The target is a Tox-ART-HYD1 domain-containing protein from Blattoidea.

Target sequence: MVMLYHYTSSDGCFGIISEGFIRSSKDTTRDAMLGQGVYLTSPPPWTDGKKIVMNNWDGQSESVFLDKLDHINYFIAFDSRYLHFVRKASGPRDVWMVPYDIDLDKVPHSIHMRGSNVTVAESLGYL

Starting minibinder: DEDDEFDKKYLIEMIKDMIKYIKDNGKGSPLSKKELEELMSELPGMSKEELFKVLKELIRVIKKK

Here is the predicted structure of the unmutated complex.
């Protein structure tokens, strides 16, 4: 069992809550070998934010890092046992992907603000 | 209680983020833009329980299509 996280901004998080889906991405800034899908990572939310940002974005400059801190303020957590067809990229970065839009009504999950003890939302059937 | 104040800080931040999202995206809300702004000003005086009730109501608003 591996816990996987989708880190996002506040706008991203509440957009996901509003739609009920995490939509797949064709973002070419990630490994092309995994293709279109929902991208996830295993570093947990207590990981230093700089490490999360550097794992998720190619930019290495401090200004890019500071600009991206707001993009990890929220996260959706998944137990990988309930993610069908999850794939891990080869290489040094921790990159995982599912090749479909994640329907939050059908996949156990929880939604959080990073650093908080308070859960924003939970699904039924988390286990 | 120090744990209550820590939780209240994050609840207030979450609620502010939700209100901004609702205003920016034109979500159907039972509260007007003026009423949302008044809610924002009232948050520091609310109890943890009151803040949780606000959070849950805003989640319902955000989920409405």
């Amino acid at each position: 069992m591996v816990m996987l996280y989708h880190y996002t901004s506040s706008d991203g998080c509440f957009g996901i809550i509003s739609e009920g889906f995490i939509r797949s991405s064709k973002d070419t800034t990630r490994d092309a070998m995994l293709g279109q899908g929902v991208y996830l990572t295993s570093p947990p939310p207590w990981t230093d934010g700089k490490k999360i940002v550097m794992n998720n974005w190619d930019g290495q400059s401090e200004s890019v890092f500071l600009d991206k801190l707001d993009h990890i303020n929220y996260f959706i957590a998944f137990d990988s046992r309930y993610l069908h067809f999850v794939r891990k990229a080869s290489g040094p970065r921790d990159v995982w992907m599912v090749p479909y839009d994640i329907d939050l009504d059908k996949v156990p999950h929880s939604i959080h603000m990073r650093g908080s003890n308070v859960t924003v939302a939970e699904s039924l059937g988390y286990l | 209680d120090e744990d209550d104040e820590f939780d209240k800080k994050y609840l207030i931040e979450m609620i502010k983020d939700m209100i901004k999202y609702i205003k920016d995206n034109g979500k159907g809300s039972p509260l007007s833009k003026k009423e949302l702004e008044e809610l924002m000003s009232e948050l520091p005086g609310m109890s943890k329980e009151e803040l949780f009730k606000v959070l849950k109501e805003l989640i319902r608003v955000i989920k409405k299509k």

Nothing here was measured; every structure and every effect on binding is a prediction.

The first variant changed binder Phe6 to Gln and Tyr10 to Asp, both in helix 1. Phe6 had grazed target Gly115 and Asn117, while Tyr10 lay against Met113, Gly115 and Ser116. Computed binding went up, and this became the current lead. Gln6 made no lasting contact, but Asp10 stayed against Met113 and hydrogen-bonded to Ser116. A carboxylate plausibly suits that loop's hydroxyl, though either substitution could have contributed.

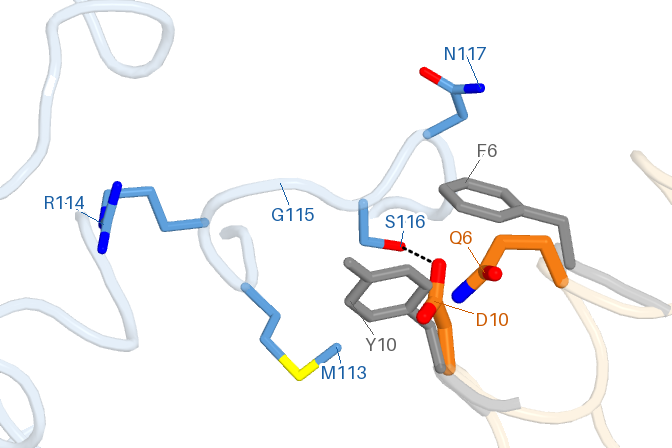
Tyr10 to Asp and Phe6 to Gln near target Met113 and Ser116, with old side chains gray, new ones orange and target residues blue. In every panel, a dashed line is a polar contact in that particular model; the description keeps to bonds found in a majority of the models.

In binder helix 3, Ile59 went to Trp and Lys63 to Ser; both had rested on target Ile17. The calculation disfavored the pair. Trp59 additionally reached target Ala121, while Ser63 only brushed Ile17 and Ser18. The bulky ring may have fitted poorly, or serine may have been too short.

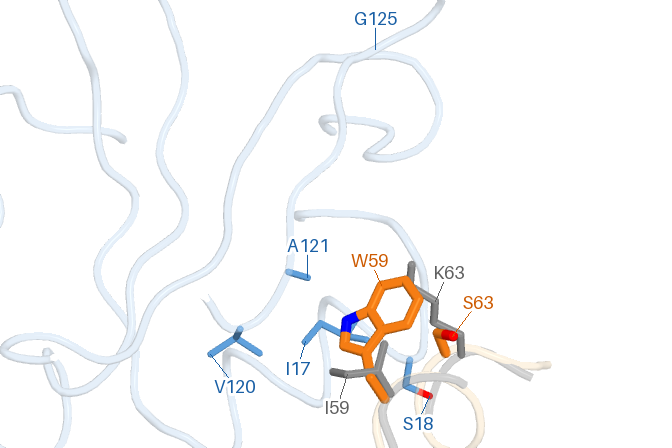
Ile59 to Trp and Lys63 to Ser near target Ile17, Ser18 and Ala121.

Next came binder Asp17 to Pro and Tyr21 to Phe. Asp17 had touched target Ser10 and Phe14 and hydrogen-bonded to Tyr74; Tyr21 covered Phe14, Gly15 and Ser18. Computed binding held steady, and neither was kept. Phe21 preserved its contacts, but Pro17 retained only Phe14. Proline tends to strain helices, so a cost there may have masked a gain at 21.

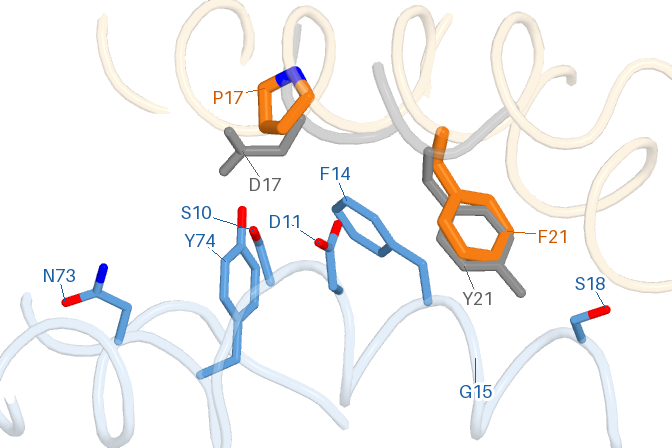
Asp17 to Pro and Tyr21 to Phe near target Phe14, Ser18 and Tyr74.

Binder Tyr21 to Phe was then paired with Lys65 to Met, at the tail, where lysine had skimmed target Ser18 and Glu19. This variant was favored by the calculation and became the current lead. Phe21 covered the same patch of target helix as tyrosine, suggesting the hydroxyl was dispensable. Met65 grazed Ser18, and binder Asp24 now sat near the like-charged target Asp11. The contacts did not reveal which substitution helped.

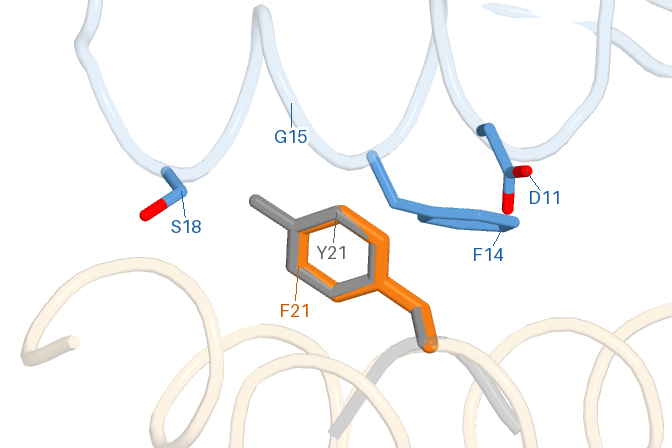
Tyr21 to Phe beside target Phe14, Gly15 and Ser18.

Another variant took binder Lys33 to Arg, away from the interface in helix 2, and Leu55 to Met, where leucine had lightly touched target Thr119 and Val120. Computed binding barely moved, so the current lead stayed. Arg33 remained out of contact. Met55 settled on Val120 and binder Ile59 on target Ile17, but binder Phe52 left Val118, perhaps an even trade.

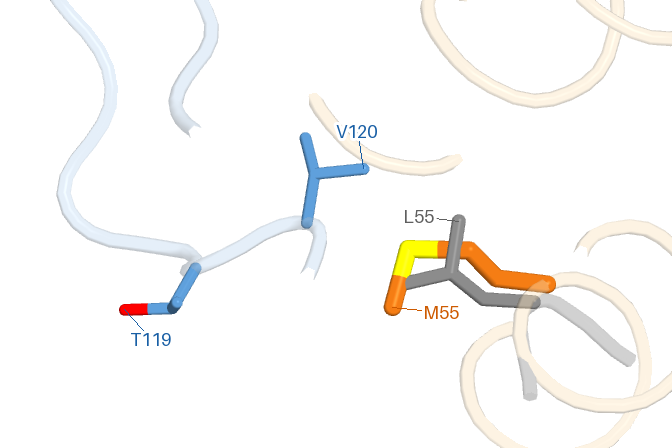
Leu55 to Met near target Thr119 and Val120.

Binder Phe21 then went to Ala and Ile62 to Leu. Both had contacted target Phe14 and Ser18, with Ile62 also touching Ile17 and making a backbone hydrogen bond to Ser18. Computed binding went down. Leu62 preserved all of this, whereas Ala21 hardly reached Phe14. Losing the ring was the likelier cause, despite new contacts elsewhere.

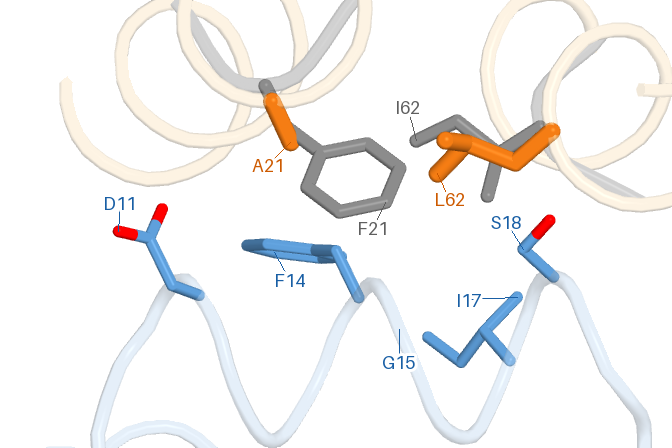
Phe21 to Ala and Ile62 to Leu near target Phe14, Ile17 and Ser18.

Binder Met14, nestled against target Met113, Val118 and Val120, was changed to Ile, and Asp24, near target Asp11, to Lys. The calculation showed no real preference, and the current lead stood. Ile14 kept the same hydrophobic partners, and Lys24 formed a salt bridge with Asp11. Exposed salt bridges often contribute little because water competes for the charges, which may have applied here.

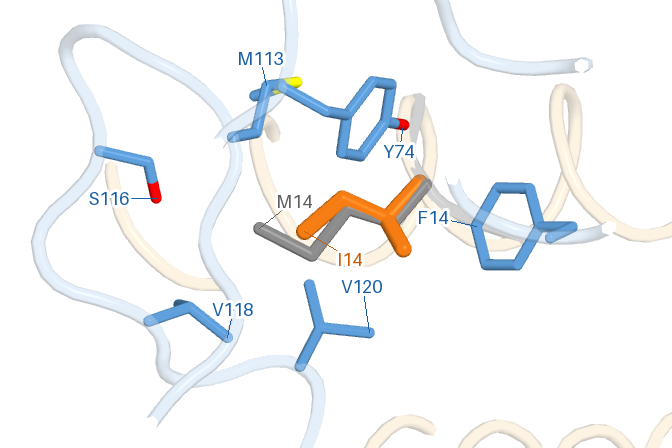
Met14 to Ile among target Met113, Val118 and Val120.

Binder Met14 to Gln came with Phe52 to Met, altering two residues that lay on target Val118. Computed binding was essentially unchanged, and both were left behind. Gln14 touched Met113 and Val120 and hydrogen-bonded to the Val118 backbone, while Met52 lost steady contact. Glutamine resembles methionine in size, and its hydrogen bond may have offset its polarity.

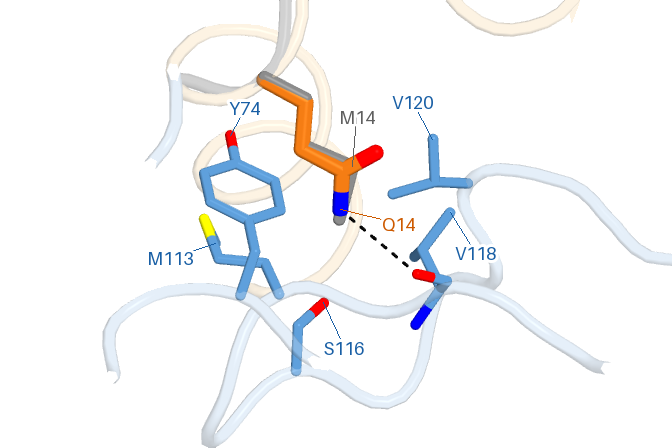
Met14 to Gln near target Met113, Val118 and Val120.

The next substitutions were binder Asp10 to Leu, at the hydrogen bond to target Ser116, and Leu11 to Phe, against Val118. Computed binding fell sharply. Leu10 still touched Met113 and Ser116 but could not hydrogen-bond. Phe11 stayed on Val118, while binder Met14 lost Val120. The missing bond, crowding by the ring, or both could have been responsible.

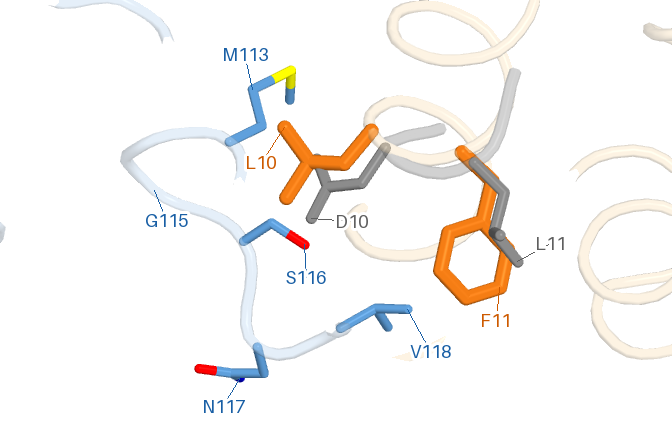
Asp10 to Leu and Leu11 to Phe near target Met113, Ser116 and Val118.

Binder Asp10, against target Met113 and Ser116, was also changed to Pro, alongside Leu55 to Ile at the fringe of Thr119 and Val120. This was disfavored by the calculation. Pro10 touched Ser116 and Val118 without a hydrogen bond, Ile55 lost contact, and binder Asp7 and Phe52 came off Val118. Proline may have disturbed the helix as well as removing the bond.

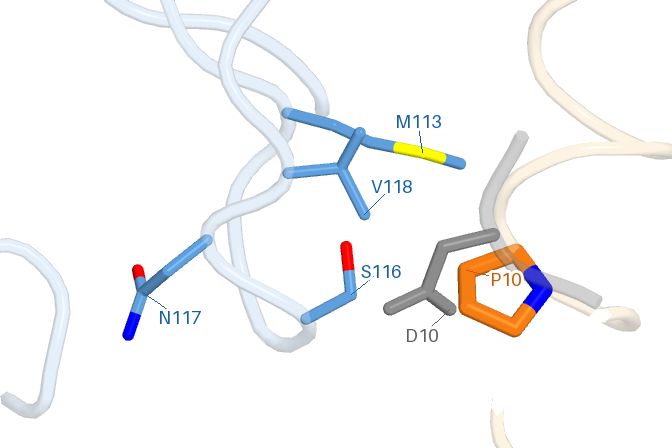
Asp10 to Pro near target Met113, Ser116 and Val118.

Binder Asp1, which made no steady contact, went to Ser, and Glu13, on target Met113, to Gln. Computed binding stayed level, and neither was adopted. Ser1 remained free and Gln13 still lay on Met113, suggesting that this contact did not need a charge.

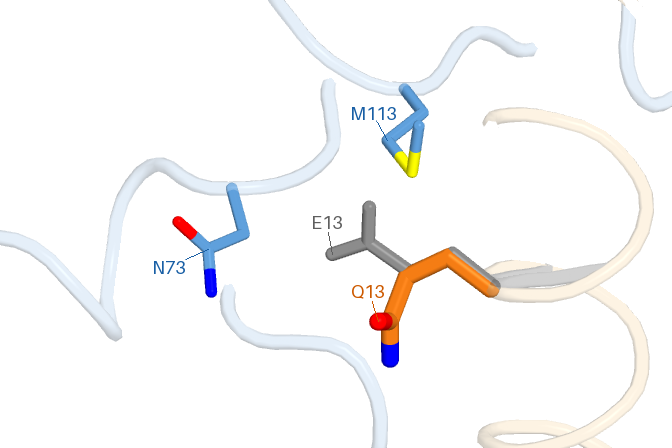
Glu13 to Gln near target Asn73 and Met113.

Back in helix 3, binder Phe52, on target Val118, became Leu, and Lys63, on Ile17, became Arg. The calculation was indifferent, leaving the current lead in place. Leu52 only grazed Val118. Arg63 kept Ile17, reached target Tyr126 and formed a salt bridge with Asp105, but these additions apparently brought little net benefit.

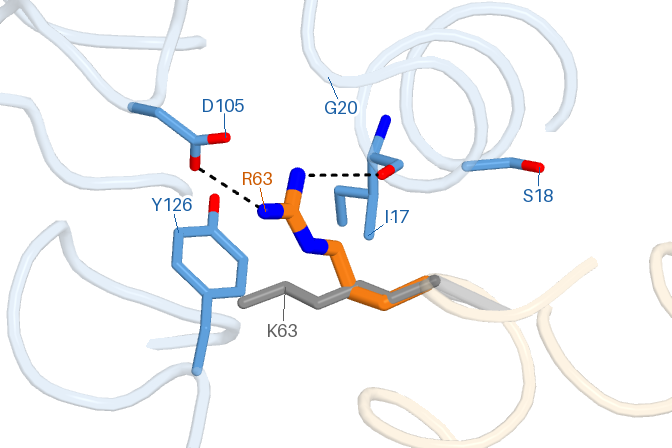
Lys63 to Arg near target Ile17, Asp105 and Tyr126.

Binder Met18 to Ile and Phe52 to His altered contacts with target Phe14 and Val118, respectively. Again computed binding hardly shifted, and neither was retained. Ile18 still met Phe14, His52 skimmed Val118, and binder Ile62 stopped packing against Ser18. The ring contact at 52 looked dispensable.

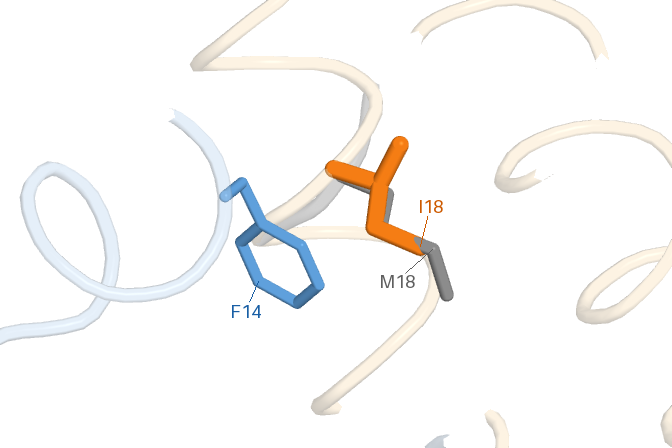
Met18 to Ile beside target Phe14.

Then binder Leu11, on target Val118, went to Thr, and Lys63, on Ile17, to Gln. Computed binding was about the same, so the current lead remained. Both contacts became marginal, suggesting that neither was essential. Gln63 touched the target as lightly as Ser63 had, so contacts alone did not explain their variants' different outcomes.

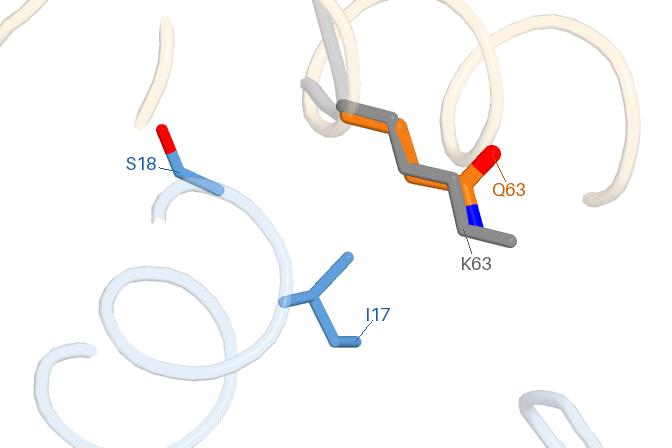
Lys63 to Gln near target Ile17 and Ser18.

Binder Asp7, against target Val118, was changed to Trp, and Asp10, bonded to Ser116, to Ser. The calculation strongly disfavored the result. Trp7 barely met Val118, and Ser10 made only glancing contacts, with no hydrogen bond. Binder Phe21 also lost Ser18, and Phe52 lost Val118. Serine was probably too short to replace aspartate, though tryptophan's bulk may also have unsettled the interface.

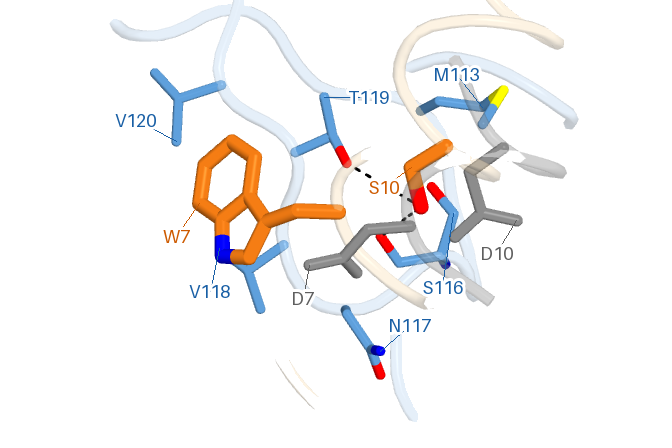
Asp7 to Trp and Asp10 to Ser near target Met113, Ser116 and Val118.

A further variant combined binder Asp17 to Ala, at the hydrogen bond to target Tyr74, with Phe21 to Glu, over Phe14, Gly15 and Ser18. Computed binding dropped steeply. Ala17 touched only Phe14. Glu21 kept Phe14 but brought negative charge close to target Asp11, even as binder Lys20 formed a salt bridge there. Repulsion and the missing ring were likely causes, possibly compounded by the lost Tyr74 bond.

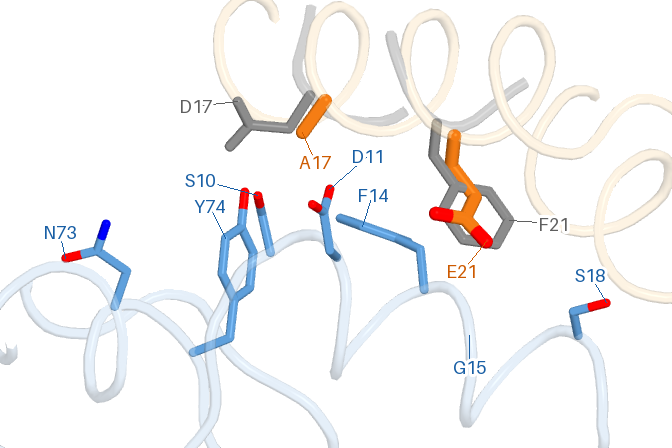
Asp17 to Ala and Phe21 to Glu near target Asp11, Phe14 and Tyr74.

Binder Lys63, on target Ile17, and Met65, grazing Ser18, both went to Ser. Computed binding declined. Ser63 kept only faint contacts, Ser65 had no steady ones, and binder Ile62 no longer packed against Ser18. Shortening both side chains may have loosened this end of the binder.

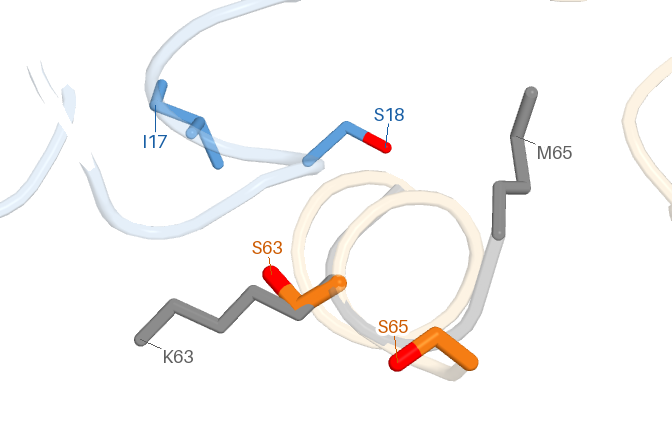
Lys63 to Ser and Met65 to Ser near target Ile17 and Ser18.

Binder Glu13, on target Met113, was changed to Leu, and Met14, against Met113, Val118 and Val120, to Tyr. The pair was heavily disfavored by the calculation. Leu13 stayed on Met113. Tyr14 kept methionine's partners, reached target Tyr74, and hydrogen-bonded to Ser116 and the backbones of Met113 and Val118, while binder Asp17 lost its packing against Tyr74. The ring may have been too large despite those bonds, although Leu13 could share the blame.

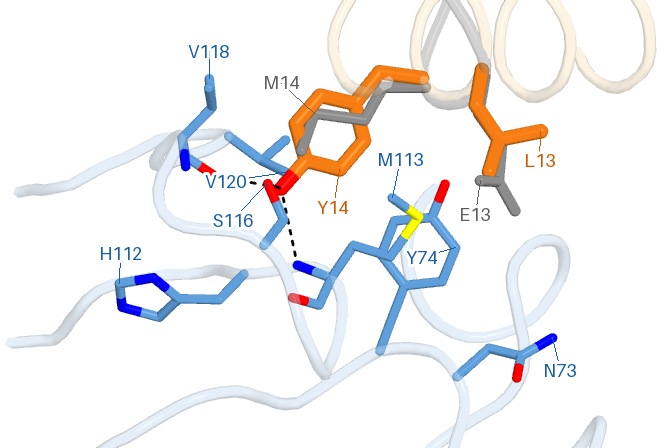
Glu13 to Leu and Met14 to Tyr near target Tyr74, Met113, Ser116 and Val118.

The best design overall carried Phe6 to Gln, Tyr10 to Asp, Tyr21 to Phe and Lys65 to Met. Its computed binding was far above the starting design's, with a confidently predicted interface.

Final sequence: DEDDEQDKKDLIEMIKDMIKFIKDNGKGSPLSKKELEELMSELPGMSKEELFKVLKELIRVIKKM

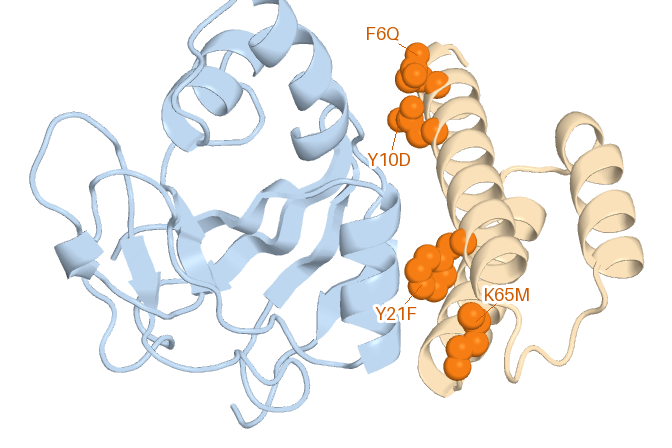
The final complex, with the target pale blue, the binder pale orange and the substituted side chains as orange spheres.

The predictions favor a binder that covers two patches of this target. At the patch running from target Met113 to Val120, they favor aspartate at binder position 10, hydrogen-bonded to Ser116, and a medium-sized side chain at 14, such as methionine, isoleucine or glutamine. On the target helix bearing Phe14, Ile17 and Ser18, they favor an aromatic ring at binder position 21, with aliphatic residues at 18 and 62. Binder Asp17 links to target Tyr74 between the patches, though its own contribution remained uncertain, and position 52 appeared tolerant.

Because substitutions came in pairs, the cautions are inferences. The predictions argue against replacing binder Asp10, putting alanine or a negative charge at 21, shortening 63 to serine, or introducing bulky rings at 7, 11, 14 or 59. Extra salt bridges to target Asp11 or Asp105 brought no evident gain in computed binding.